Designing a minibinder against a pyridoxamine 5'-phosphate oxidase domain protein

The target is a pyridoxamine 5'-phosphate oxidase N-terminal domain-containing protein from the Terrabacteria group. Its site spans strands, loops and helices, mixing exposed backbone, nonpolar patches and charged side chains.

Target sequence: MAKMAEEVIKAIGEYKPALVATADKNGMPNVSLKGSLRLLDDERVVFVNLRSPRTVKNLQENPFISATAFDPATRKGWRVWGKAEIVTSGALFEKFKKEYAERGTINHVIIINVDEALAF

Starting binder, 70 residues: RRRRFELEADLGFPPEEQKKMGRKPAWIRSIAAVFAMLPDGEEELRRALKEYGFDPAIQEEAIRVLRELR

A model of the two together, with the target as the first chain:
Amino acid sequence: MAKMAEEVIKAIGEYKPALVATADKNGMPNVSLKGSLRLLDDERVVFVNLRSPRTVKNLQENPFISATAFDPATRKGWRVWGKAEIVTSGALFEKFKKEYAERGTINHVIIINVDEALAF
Amino acid sequence: RRRRFELEADLGFPPEEQKKMGRKPAWIRSIAAVFAMLPDGEEELRRALKEYGFDPAIQEEAIRVLRELR
């Protein structure tokens, strides 16, 4: 994991939603849009899975993940690359389950342990 | 009706941020740009925004921006 630069941390808060890329064990890619993605700390980002079954299936067999967001008008944004950790229990999971209680049942919280990040 | 939509569009913003989306035009532009590239993107955008409980004013603004991008 790598500590994200301050400009990346700021950009992650500024540009949403994220586009998230995953792949299965054979490398077949998937891209999804994640409104929930936000900073967890200076080495991690987090999102919840509400309606992304392929994202979860891929991450269960291939932890590599990439995410980006940007404003198409200014073309400014951010990118992260890292490895996913699927969380299905514990204090962090219960926090997100409570946050989203009126939206549906949360079965997976996804942490990206950031290996590389940049702002552009 | 045949579904050609391959993008998993999981638009569940944190509730407090979603309530304030009208103050985040860059986020609205980003959402609209993604759907503008999809077959039936306007219909799919309306469905997704309603399903995720976005304010009607945000729904109409997103559709307006989508139409401008096409």

All structures and binding outcomes here are computed predictions, and none comes from an experiment. Each candidate is made from the parent, the best design so far, and compared with it. Mutated positions always belong to the binder.

Q: Leu7 rests on target Ser32, the Gly12 backbone hydrogen-bonds to target Ser36 and Tyr100, and Phe13 lies against target Pro17 and Gly35. With Leu7→Met/Gly12→Lys/Phe13→Tyr in this binder loop, is the complex more or less stable?

A: Much less stable, by prediction. No reliable binding arrangement emerges. A long lysine may crowd the space around the glycine, but the three effects cannot be separated.

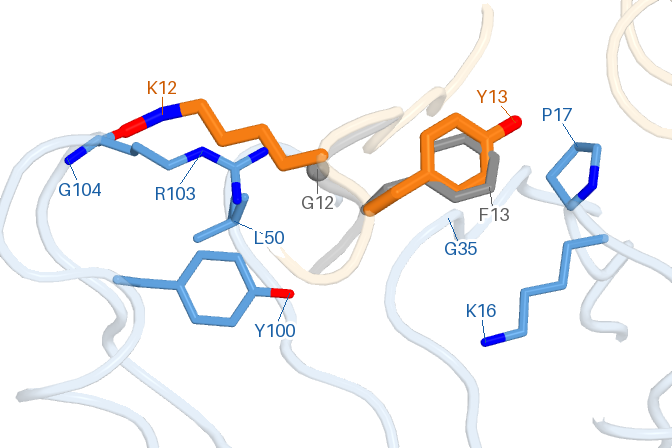
Phe13→Tyr and Gly12→Lys near target Pro17, Gly35 and Tyr100, with old side chains gray, new ones orange and target residues blue. Here and below, any dashes link polar atoms that lie close in one sampled model; only those that persist from model to model count as bonds in the text.

Q: Loop residue Ala9 grazes target Leu33, Gly12 bonds through its backbone, and Tyr52 in helix 3 leans on target Arg51. What is the verdict on Ala9→Pro/Gly12→Leu/Tyr52→Asn?

A: Unfavorable: predicted binding is weaker. The new contacts are uncertain. Proline may distort the loop, leucine may be too large, and asparagine offers arginine less surface than a ring does.

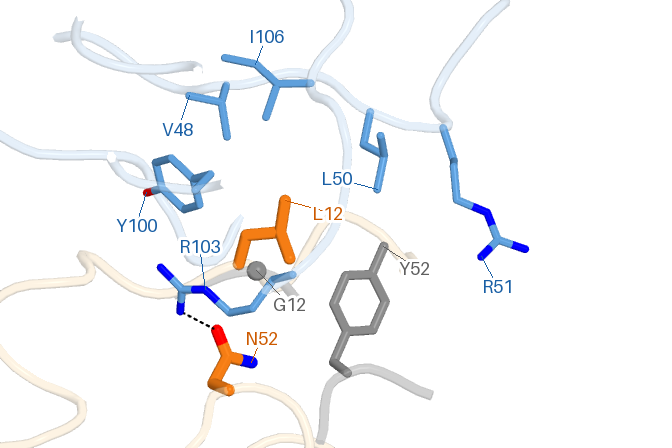
Gly12→Leu and Tyr52→Asn with target Leu50, Arg51 and Tyr100.

Q: Leu7 meets target Ser32, and Gly12 target Ser36 and Tyr100. Arg29 in helix 2 forms a salt bridge with target Asp71. Does Leu7→His/Gly12→Ala/Arg29→Lys retain, exceed or fall short of the parent's binding?

A: It falls short, as modelled. Ala12 keeps the backbone bonds and adds packing against target Tyr100. However, His7 only brushes target Arg51, while Lys29 loses the salt bridge and scarcely reaches target Pro72 and Ala73. These losses probably outweigh the gain.

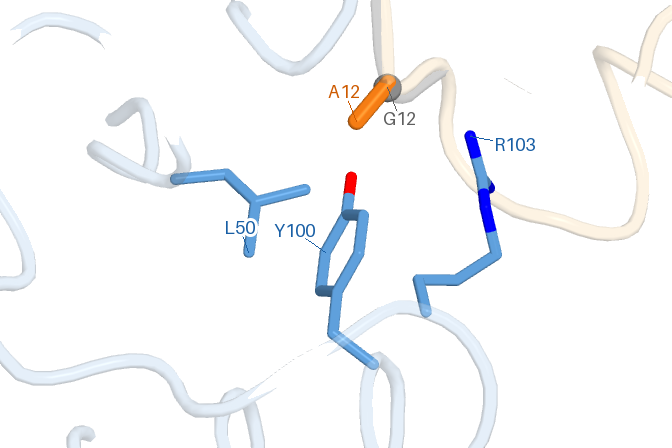
Gly12→Ala with target Leu50, Tyr100 and Arg103.

Q: Pro15 in helix 1 touches target Glu99, and Val34 in helix 2 touches target Leu33. How does Pro15→Val/Val34→Met look for binding?

A: Poor: predicted binding deteriorates sharply, and the binder finds no convincing placement. Proline may be needed to shape the helix start, or methionine may overfill the valine's space.

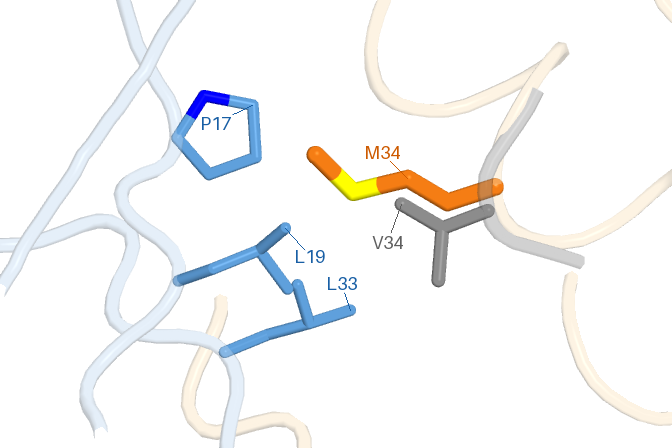
Val34→Met with target Pro17, Leu19 and Leu33.

Q: Loop residue Leu11 sits against target Leu33. Trp27 in helix 2 lies along target Lys16 and hydrogen-bonds to the target's Glu14 backbone. Does Leu11→Tyr/Trp27→Asp strengthen, weaken or preserve binding?

A: It weakens binding greatly, by this estimate, leaving no dependable structure. Tyrosine may fit the nonpolar contact badly, and aspartate may be repelled by target Glu14.

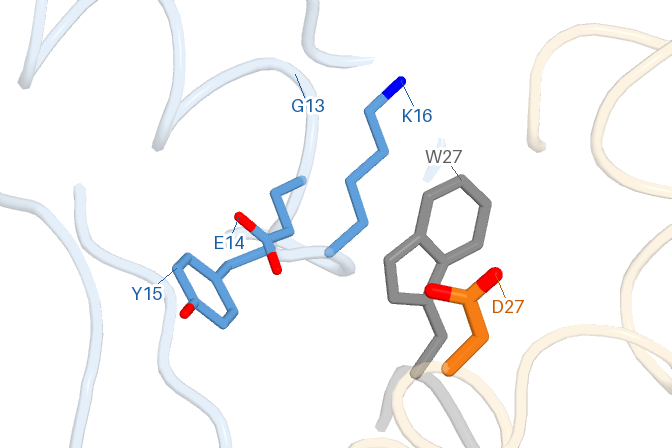
Trp27→Asp with target Glu14, Tyr15 and Lys16.

Q: Ile31 in helix 2 presses against target Pro17. Could Ile31→Tyr boost binding?

A: No, it is predicted to reduce binding severely. The complex cannot be modelled with confidence, which suggests that this spot has no room for a large ring with a polar tip.

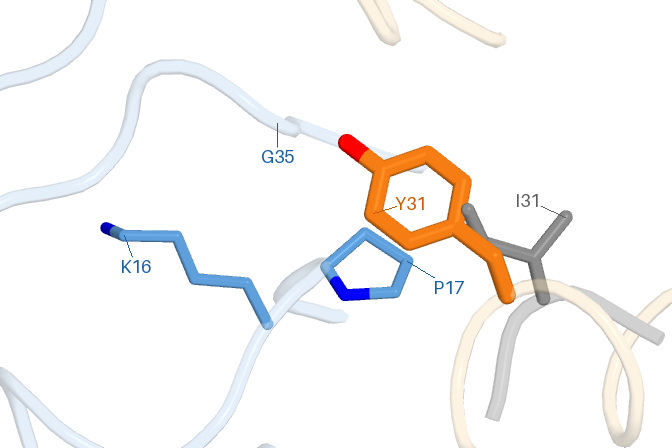
Ile31→Tyr with target Lys16, Pro17 and Gly35.

Q: Gly12 bonds to target Ser36 and Tyr100, while Leu69 in helix 4 has no lasting target contact. Does Gly12→Ala/Leu69→Tyr make the complex more or less stable?

A: More stable, by prediction, and this candidate becomes the parent. Ala12 keeps both bonds and sets its methyl against target Tyr100, and Tyr69 reaches target Pro72. Target Lys16 gains contact with binder Phe13 but loses its salt bridge to binder Glu17. Either new side chain may help by burying surface. The earlier setback with Ala12 likely comes from its companion mutations.

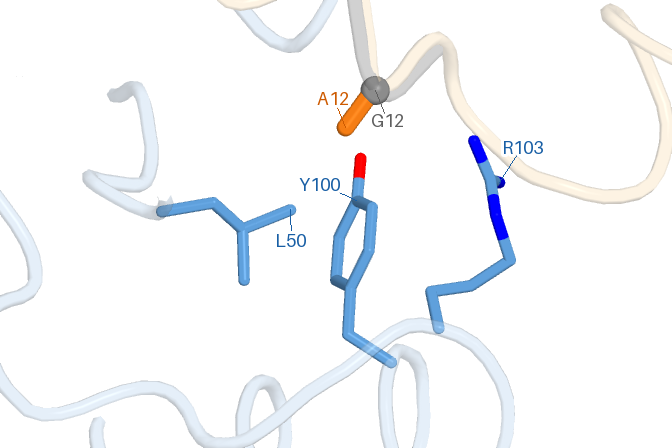
Gly12→Ala beside target Leu50, Tyr100 and Arg103.

Q: Loop residue Pro14 rests on target Arg38, and Glu51 in helix 3 forms a salt bridge with target Arg51. What is the verdict on Pro14→Tyr/Glu51→Thr?

A: Unfavorable: computed binding is much weaker, with no trustworthy arrangement. Threonine cannot replace the charge pair, and losing proline may loosen the loop.

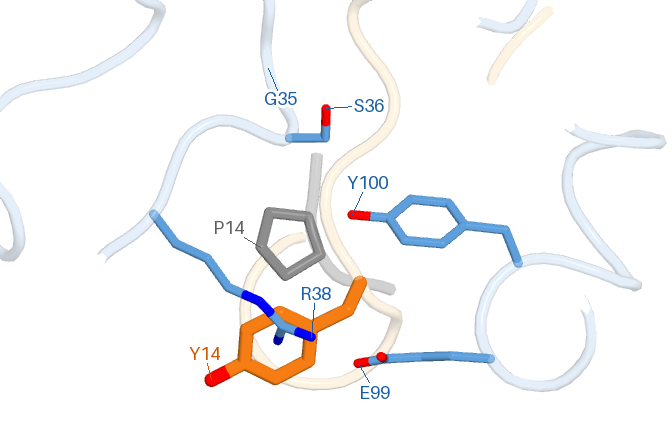
Pro14→Tyr with target Ser36, Arg38 and Glu99.

Q: Loop residue Glu8 hydrogen-bonds to target Asn30 and Thr55 and to the target backbone at Leu33, Arg54 and Thr55. Arg29 pairs with target Asp71. Does Glu8→Gln/Arg29→Trp retain, exceed or fall short of the parent's binding?

A: It falls far short in the prediction, and its placement is unresolved. Both mutations remove a charge. Glutamine probably accepts hydrogen bonds less well than glutamate here, and tryptophan cannot form the salt bridge.

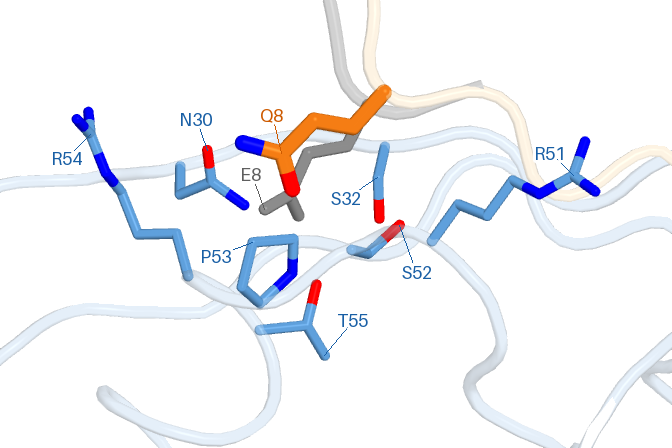
Glu8→Gln with target Asn30, Arg54 and Thr55.

Q: In the binder loop, Glu8 bonds to target Asn30 and Thr55, Ala12 touches target Tyr100, and Phe13 covers target Lys16, Pro17 and Gly35. How does Glu8→His/Ala12→Tyr/Phe13→Trp look?

A: Poor: modelled binding drops steeply, and no clear complex forms. Three larger side chains may overcrowd the loop, besides disrupting the glutamate's bonds.

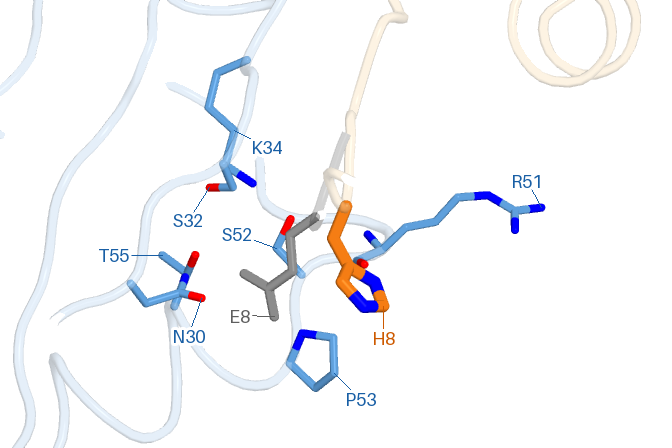
Glu8→His with target Asn30, Ser32 and Thr55.

Q: Ser30 in helix 2 hydrogen-bonds to the target's Phe70 backbone. Arg23 in a loop and Val65 in helix 4 make no stable target contact. Does Arg23→Lys/Ser30→Met/Val65→Leu strengthen, weaken or preserve binding?

A: It strengthens binding, by this estimate, and all three mutations carry forward. Met30 nestles against target Pro17, Leu19 and Phe70, while Lys23 and Leu65 stay unengaged. Binder Asp10 gains a salt bridge to target Lys34, though binder Tyr69 leaves target Pro72. Filling a hydrophobic patch plausibly repays the lost serine bond, but Met30 is not tested alone.

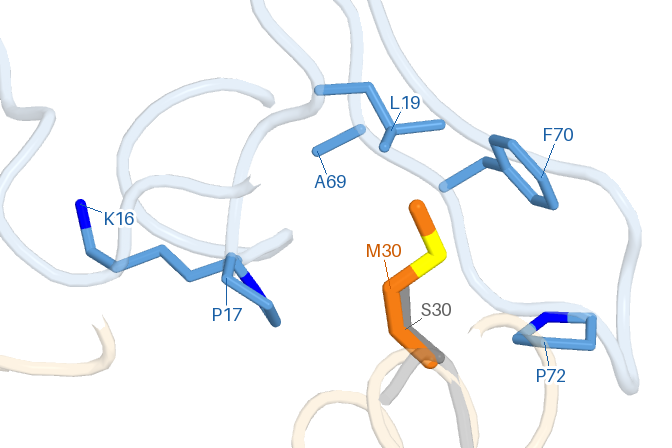
Ser30→Met with target Pro17, Leu19 and Phe70.

Q: In helix 2, Ala26 touches target Asp71 and Ile31 touches target Pro17. Could Ala26→Ser/Ile31→Ala boost binding?

A: No, binding is expected to fall. Ser26 keeps its contact, but Ala31 hardly reaches target Pro17, and binder Asp10 loses its bonds to the target's Leu50 and Arg51 backbone. Taken with the tyrosine result, this suggests that position 31 needs a medium-sized side chain, although serine may share the blame.

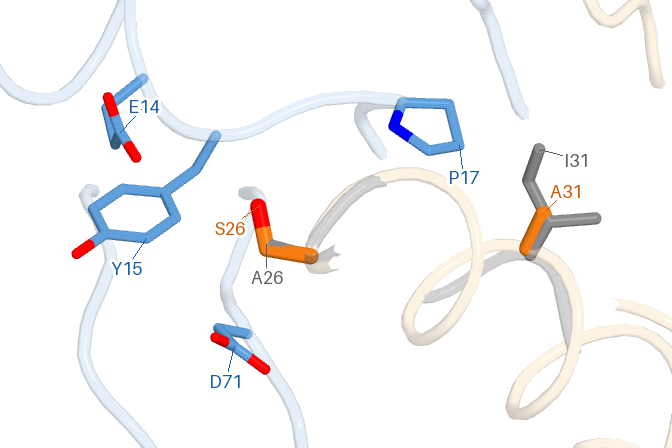
Ala26→Ser and Ile31→Ala with target Pro17 and Asp71.

Q: Trp27 now lies on target Tyr15 and Lys16 and bonds to the target's Glu14 backbone. With Trp27→Ala, is the complex more or less stable?

A: About equally stable, as computed, so the parent stays. Ala27 only skims target Lys16 and Pro17, but binder Glu17 regains its salt bridge to that lysine, perhaps compensating. A large interface residue can be dispensable.

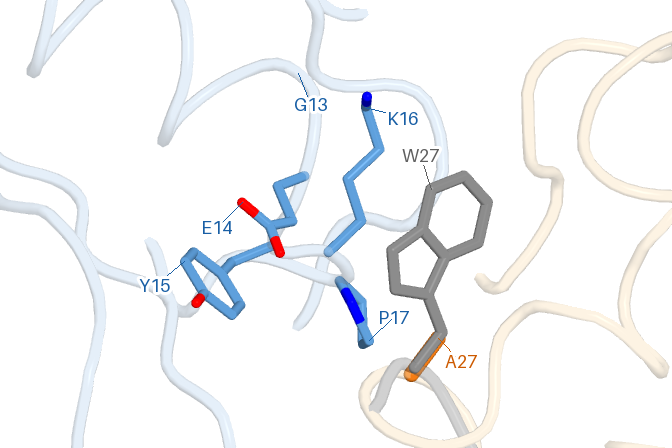
Trp27→Ala with target Glu14, Tyr15 and Lys16.

Q: Ala12 meets target Tyr100, Trp27 meets target Glu14 through Lys16, and Met30 meets target Pro17, Leu19 and Phe70. What is the verdict on Ala12→Leu/Trp27→Asp/Met30→Asn?

A: Unfavorable: predicted binding is far weaker, with no credible placement. Since the tryptophan ring can be spared, likelier causes are crowding at position 12, negative charge at 27, or a polar asparagine on the hydrophobic patch.

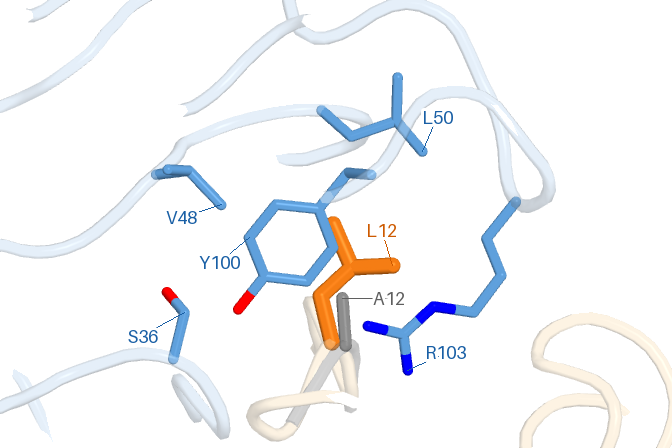
Ala12→Leu with target Ser36, Leu50 and Tyr100.

Q: Glu44 in helix 3 has no persistent target contact. Does Glu44→Gln retain, exceed or fall short of the parent's binding?

A: It exceeds it in the prediction and becomes the parent. Gln44 also stays off the target. Binder Glu17 pairs with target Lys16 again and binder Val34 reaches target Leu19, while binder Phe13 and Pro15 lose contact with target Lys16 and Arg103, respectively. These distant shifts do not clearly explain the gain.

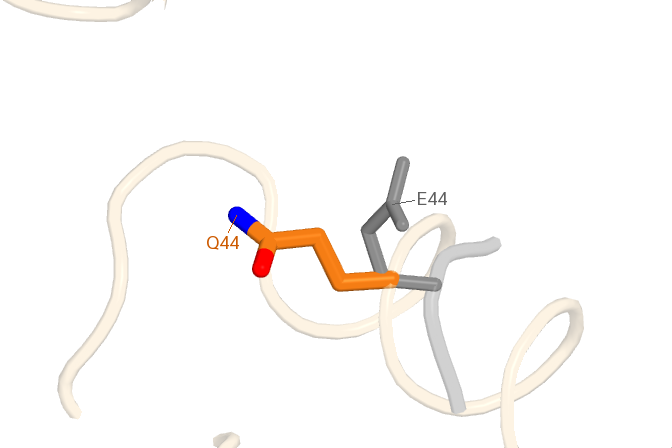
Glu44→Gln, with no target residue close enough to draw.

Q: Ala9 grazes target Leu33, Phe13 lies on target Pro17 and Gly35, and Arg29 engages target Asp71, Pro72 and Ala73. How does Ala9→Phe/Phe13→Tyr/Arg29→Ile look?

A: Poor: predicted binding deteriorates greatly, and the new contacts cannot be assigned. Isoleucine cannot keep the salt bridge, and the added ring or hydroxyl may crowd the loop.

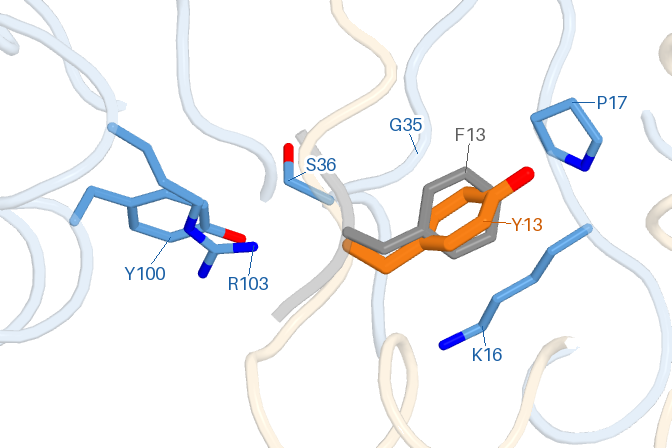
Phe13→Tyr with target Pro17, Gly35 and Arg103.

The best design overall carries Gly12→Ala/Arg23→Lys/Ser30→Met/Glu44→Gln/Val65→Leu/Leu69→Tyr and is predicted to bind far better than the start.

Final sequence: RRRRFELEADLAFPPEEQKKMGKKPAWIRMIAAVFAMLPDGEEQLRRALKEYGFDPAIQEEAIRLLREYR

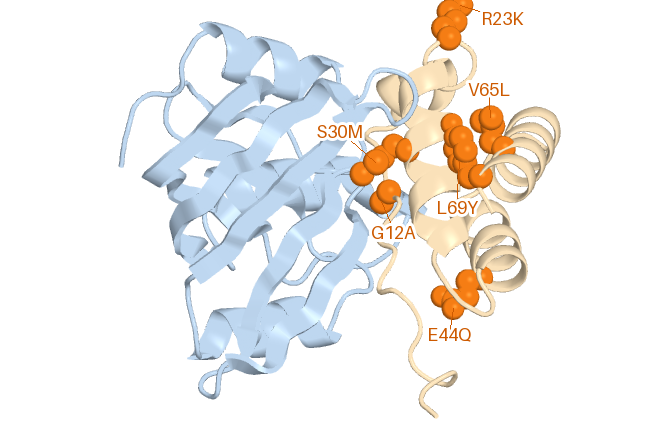
The whole final complex, with the target pale blue, the binder pale orange and side chains that differ from the start as orange spheres.

The predictions favor a closely fitted binder loop. Acidic Glu8 and Asp10 hydrogen-bond around target residues 50 to 55 and pair with the target backbone at Leu33 and Gly35, though Asp10 is never varied. Binder Leu11 and Phe13 supply nonpolar packing. Position 12 suits a small residue, with alanine touching target Tyr100. Every candidate with something larger there fares worse, always alongside other mutations.

On binder helix 2, the predictions favor Arg29 opposite target Asp71, and nonpolar Met30, Ile31 and Val34 over target Pro17, Leu19, Leu33 and Phe70. Binder position 27 tolerates alanine. In helix 3, Glu51 and Tyr52 hold target Arg51, and glutamine is preferred to glutamate at 44. The clearest thing to avoid is tyrosine at 31. Combined mutations also argue against adding bulk to the loop, replacing binder Pro14 or Pro15, and giving up the charged contacts of binder Glu8, Arg29 or Glu51.